# Nanobody variants against a Halanaerobiales RNA-binding S4 domain-containing protein

Target sequence: MFDEDKLLNHLHREEDRRLGSHVLDKCEQVLKYHKTQATDFLNPYQIEIAVPLIEQVAEINFKKEGGYHRAERKRLVIFPEYLFPDLIEKQIKIYQLDGNFAFQKLTHRDFLGALMGLGLQRKMIGDILVHSDSAQIIVAAEIQDIIELKLDKVHQVPVEVKEIDESEIIKPVKHEKEILTTVASMRLDSVASSGFGDSRNKMSRDIENEKVKLNWKIESDPAAEVEIGDLISVRGRGRVKVEEQRGISNKGRIKLTLKRLT

Starting nanobody, numbered sequentially along the chain: QVQLVESGGGSAQPGGSLRLSCAVSGSDFSPLYMGWFRQAPGKQRELVARIFRIVRITNYADSVKGRFTISRDNGWNTVYLQSNSLKPEDSAVYYCNVLTFSDDEYFPEKYWGQGTQVTVSS

All structures and effects on binding here are computed from modelled interfaces, not measured.

## Y106F and F107N

In the binder's CDR3, Y106 pairs backbones with target K64 and hydrogen-bonds to E166, while F107 rests against target K63 and P85. The variant is predicted to bind more weakly than the start and is dropped. F106 only grazes K64, and N107 trades its packing partners for target N61 and F62. Losing either the hydroxyl at 106 or the ring at 107 could be responsible.

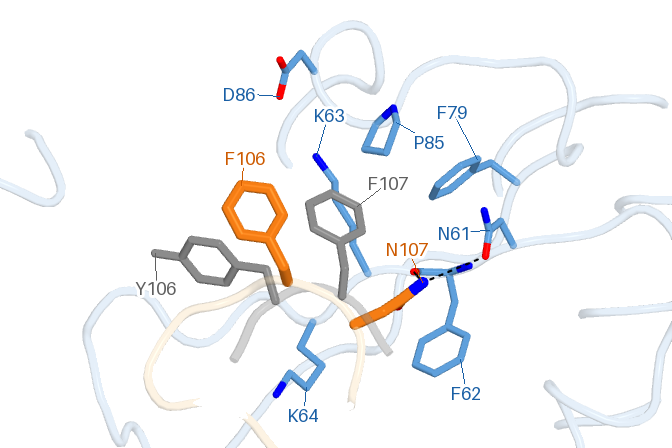
Y106F and F107N near target N61, F62, K63, K64 and P85, with old side chains gray, new ones orange and target residues blue. These views use one predicted model apiece and draw its polar contacts as dashes; the text counts only contacts that most of the models share.

## R53G and F101I

Binder R53, in CDR2, brushes target E48, and F101, in CDR3, lies against target V51, F62 and K64. The pair is computed to be strongly unfavorable and is discarded. G53 makes a backbone hydrogen bond to E48 and I101 keeps all three partners, although binder Y106 loses its bonds. A more flexible CDR2 or a less well filled site at 101 may contribute.

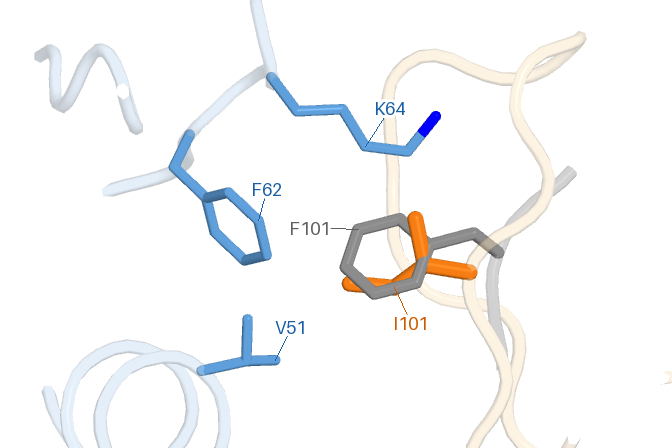
F101I beside target V51, F62 and K64.

## Y33R and F101V

Y33, in the binder's CDR1, packs against target P52 and E55 and hydrogen-bonds to the latter. Swapping it along with binder F101, which covers target V51, F62 and K64, gives a far poorer predicted binder that is not kept. No reliable binding geometry emerges. Valine may be too small for the site at 101, but arginine's share of the effect is unknown.

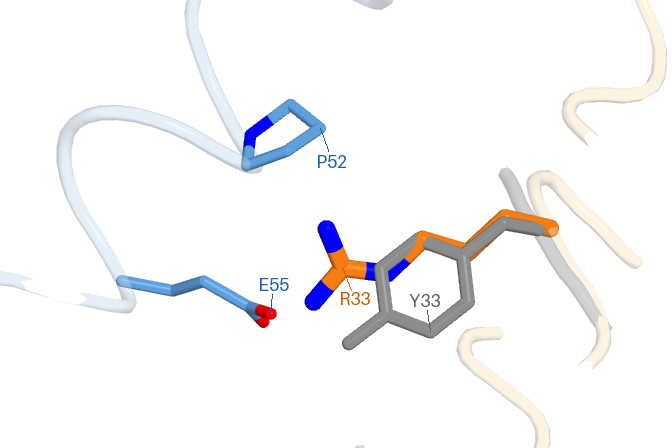
Y33R near target P52 and E55, with the variant laid onto the earlier design's pose.

## L32V and I57L

Binder L32, in CDR1, meets target E48, V51 and P52, and I57, in CDR2, touches target H10. Predicted binding is essentially unchanged, so the start remains the best design so far. V32 no longer reaches V51, and L57 moves to target L11. Both swaps stay aliphatic, which probably explains the tolerance.

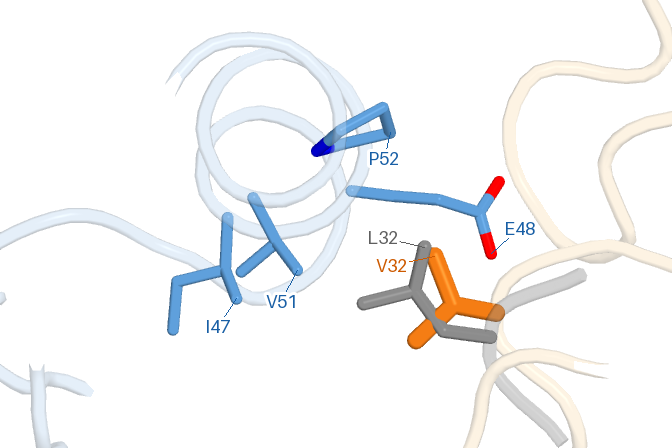
L32V beside target I47, E48, V51 and P52.

## L32G and Y33D

Together, binder L32 and Y33 cover the target helix at E48, V51, P52 and E55. This variant underperforms in silico and is set aside. The pose shifts, G32 hardly makes contact, and D33 puts its negative charge near target E48 despite a backbone bond to it. Lost packing and charge repulsion are both plausible costs.

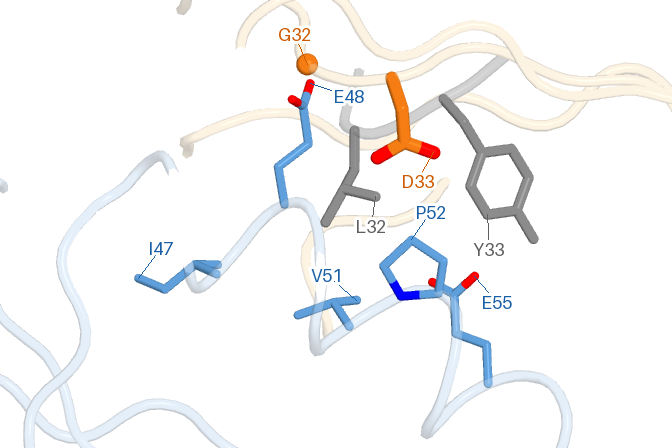
L32G and Y33D along target E48, V51, P52 and E55.

## K110R

Binder K110, in CDR3, leans on target E55 and forms a salt bridge with it. Arginine makes no appreciable difference to predicted binding, and lysine stays. R110 retains the salt bridge, suggesting that either positive side chain serves.

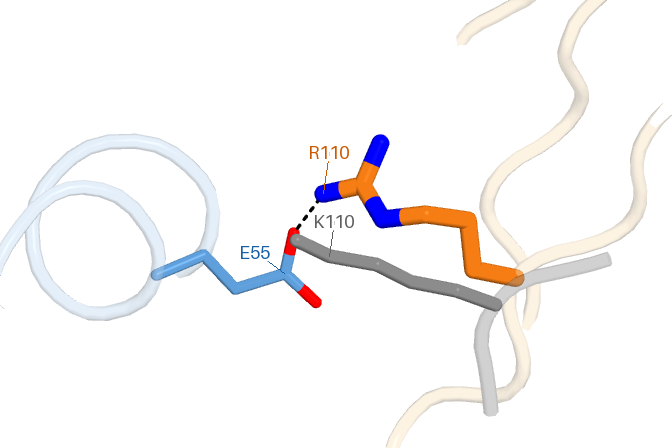
K110R next to target E55.

## L32H and I54H

Binder L32 contacts target E48, V51 and P52. I54, in CDR2, sits among target P44, Y45, E48 and W216, with a backbone bond to E48. The double swap is computed to be unfavorable and is not adopted. H32 trades P52 for target I47, while H54 still bonds to E48 but gives up P44 and Y45. Polar rings may suit these partly hydrophobic surfaces less well than aliphatic chains.

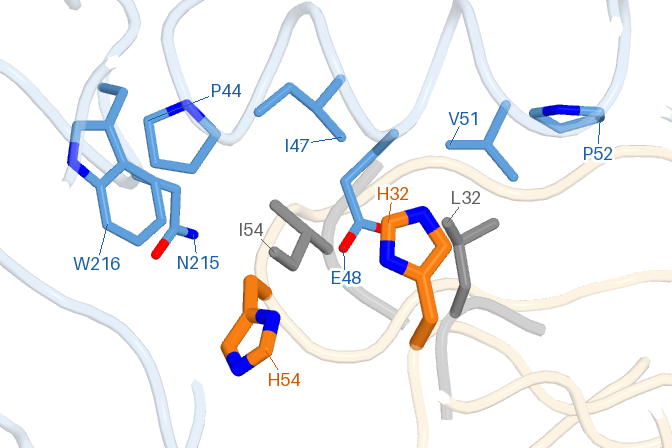
L32H and I54H among target P44, I47, E48, V51, P52 and W216.

## P108I and K110L

In the binder's CDR3, P108 rests on target F62 and K110 pairs with target E55. The variant is predicted to bind much more weakly and goes no further. Its placement is too uncertain to assign contacts. Removing proline may loosen the loop, and leucine cannot form a salt bridge, but the two effects cannot be separated.

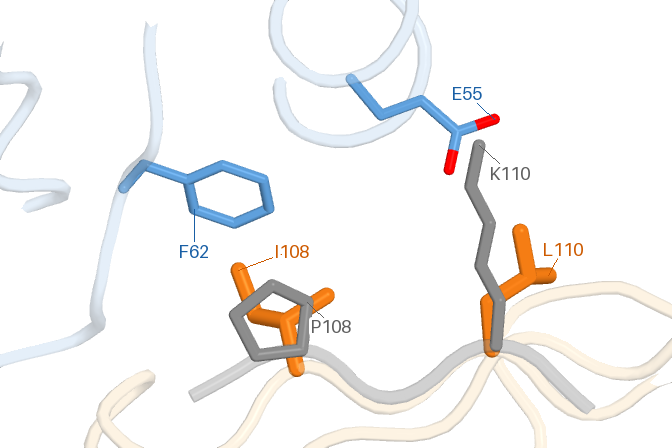
P108I and K110L near target F62 and E55, with the variant superimposed on the earlier design's pose.

## I57L and Y106L

Binder I57 touches target H10, and Y106 bonds to target K64 and E166. The variant performs about as well as the start in silico, and neither swap is kept. L57 again moves to target L11. L106 loses E166 but preserves the backbone pairing with K64, so that pairing may matter more than the tyrosine side chain.

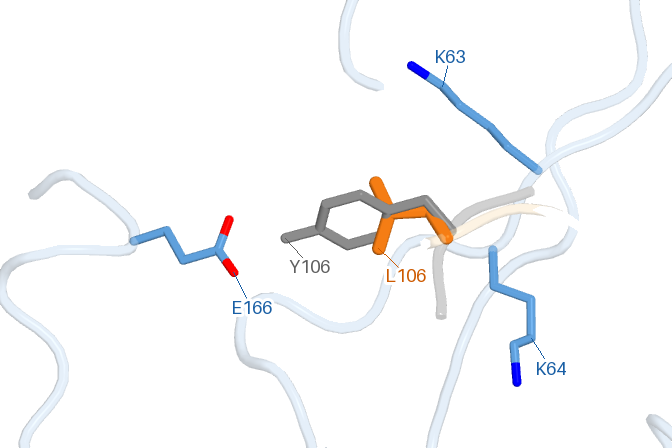
Y106L near target K63, K64 and E166.

## V55A and Y106S

V55, in the binder's CDR2, packs against target Y45 and E48 and bonds to E48 through its backbone. Binder Y106 links to target K64 and E166. The variant is predicted to bind much more tightly and becomes the best design so far. A55 keeps Y45 and its backbone bond, and S106 keeps the K64 pairing. With no new contacts, the gain is unexplained, though smaller side chains might let the loops settle more easily.

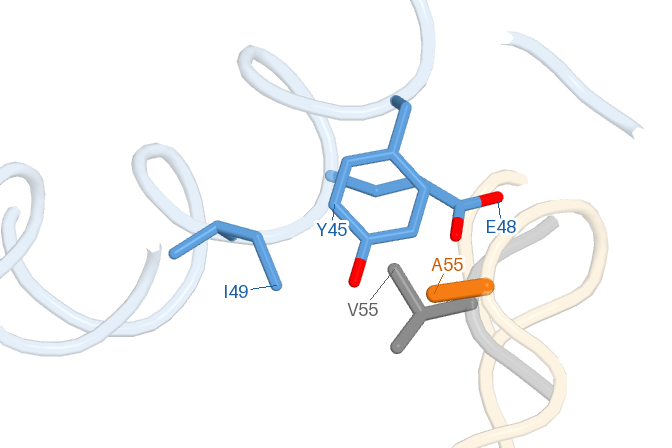
V55A beside target Y45, E48 and I49.

## F101W and E105S

Binder F101 covers target V51, F62 and K64. E105, also in CDR3, now has a backbone bond to target K64 alongside its H69 contact and K74 salt bridge. The variant outperforms the best design so far in silico, and both swaps carry forward. W101 extends to target L76, S105 makes little contact, and binder S106 engages K63 and K64 more closely. A larger ring probably fills the site better, consistent with the poor showing of variants with smaller residues at 101, although none isolates that position.

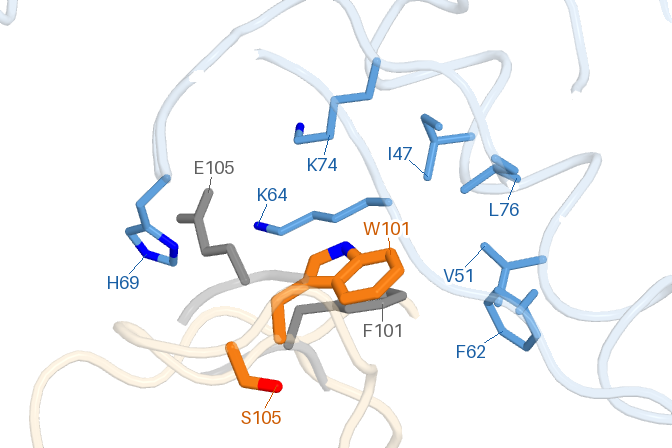
F101W and E105S among target V51, F62, K64, H69, K74 and L76.

## Y33S and R56F

Binder Y33 contacts target P52 and E55. R56, in CDR2, forms salt bridges with target E227 and D230 and hydrogen-bonds to the I228 backbone. The result is a poorer predicted binder, and both swaps are dropped. S33 has no consistent partner, and F56 merely rests on E227. Losing the positive charge facing two acids is a likely cost.

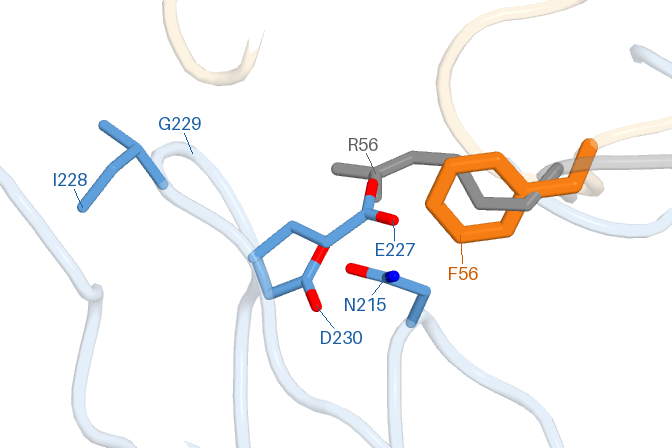
R56F near target E227, I228 and D230.

## Y33N and F107Y

Binder Y33 lies against target P52 and E55, while F107 now touches target F62, K63, F79 and P85. The pair is computed to be roughly neutral and is not retained. N33 only skims P52, and Y107 keeps just P85. The contacts do not explain this tolerance, but tyrosine at 33 appears dispensable in this combination.

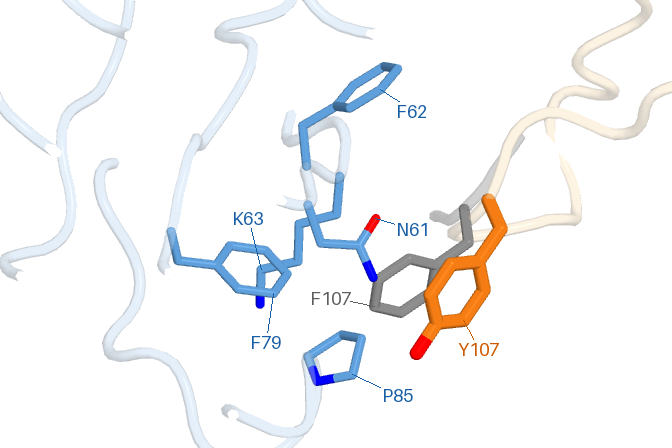
F107Y among target F62, K63, F79 and P85.

## K110R alongside W101

Binder K110 still pairs with target E55 in the best design so far. Predicted binding again holds level with arginine, so lysine remains. The salt bridge survives, supporting the idea that the charge matters more than which residue supplies it.

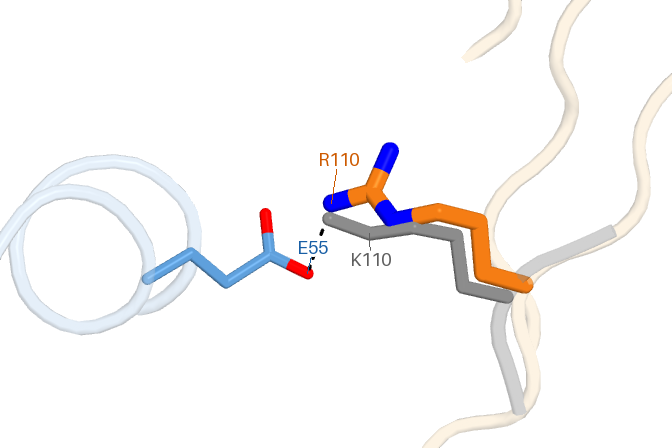
K110R facing target E55.

## R56Y

Binder R56 engages target E227, D230 and the I228 backbone. Tyrosine here is predicted to weaken binding and is not kept. Y56 packs against and hydrogen-bonds to D230, but both salt bridges disappear. As a lone swap, it is good evidence that this acidic patch prefers arginine to a neutral ring.

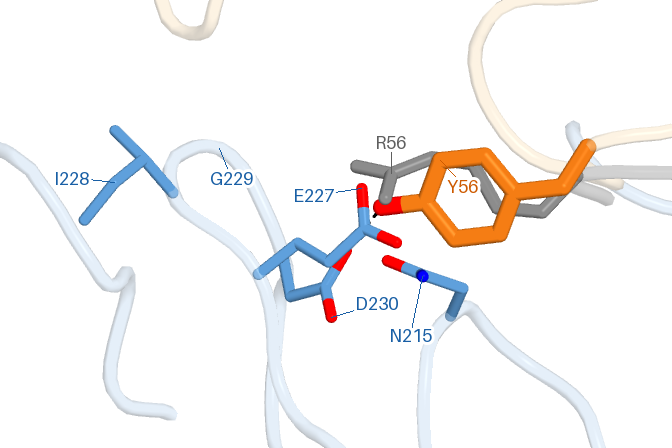
R56Y near target E227, I228 and D230.

## F52L

F52, in the binder's CDR2, lies on target E48 and P52. Leucine gives a better predicted binder and joins the best design so far. L52 contacts E48 and I49, while binder I57 moves from target H10 to L11 and I49, and binder R53 regains a backbone bond to E48. The smaller side chain may let CDR2 sit more snugly against the helix.

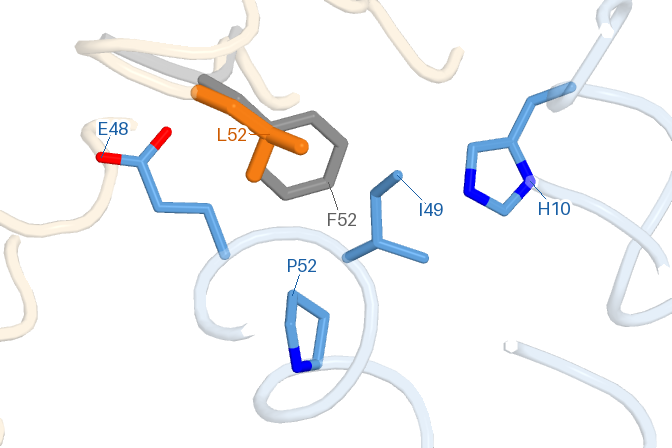
F52L beside target H10, E48, I49 and P52.

## L52M and D103L

Binder L52 touches target E48 and I49, and D103, in CDR3, scarcely reaches target H69. The variant is on a par with the best design so far in silico, and neither swap is adopted. M52 trades I49 for target P52, and L103 remains peripheral. Position 52 seems to accept either nonaromatic hydrophobic chain.

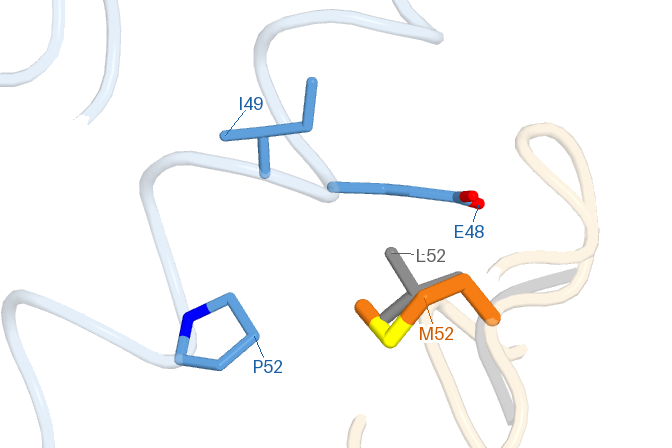
L52M beside target E48, I49 and P52.

## The resulting design

The best design overall carries F52L, V55A, F101W, E105S and Y106S. It has a confidently modelled interface and is predicted to bind far more tightly than the start.

Final sequence: QVQLVESGGGSAQPGGSLRLSCAVSGSDFSPLYMGWFRQAPGKQRELVARILRIARITNYADSVKGRFTISRDNGWNTVYLQSNSLKPEDSAVYYCNVLTWSDDSSFPEKYWGQGTQVTVSS

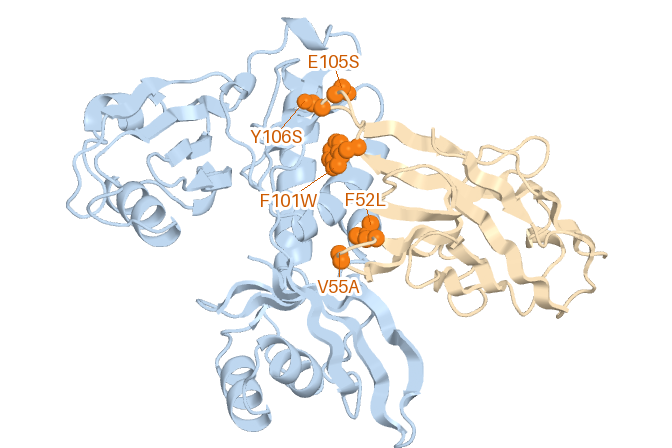
The whole final complex, with the target pale blue, the binder pale orange and side chains that differ from the start as orange spheres.

## What this target wants from a binder

Along the target helix from Y45 to E55, the predictions favor hydrophobic CDR2 side chains of modest size: leucine or methionine at 52, isoleucine at 54 and alanine at 55. The backbone of binder residues 53 to 55 supplies hydrogen bonds to target E48.

In CDR3, they favor a large aromatic at 101 against target V51, F62, K64 and L76, a ring at 107 near target P85, and proline at 108 on target F62. Serine at 106 suits the backbone pairing with target K64. These preferences, like those at 54 and 55, come from paired swaps and are tentative.

The target's acidic patches are best met with positive charge in these models: binder R56 for E227 and D230, supported by framework R72 at E227, and lysine or arginine at 110 for E55.

The clearest thing to avoid is an aromatic in place of binder R56. The predictions also discourage variants that shrink 101, remove both P108 and K110, put histidines at 32 and 54, or pair glycine at 32 with an acid at 33 near target E48.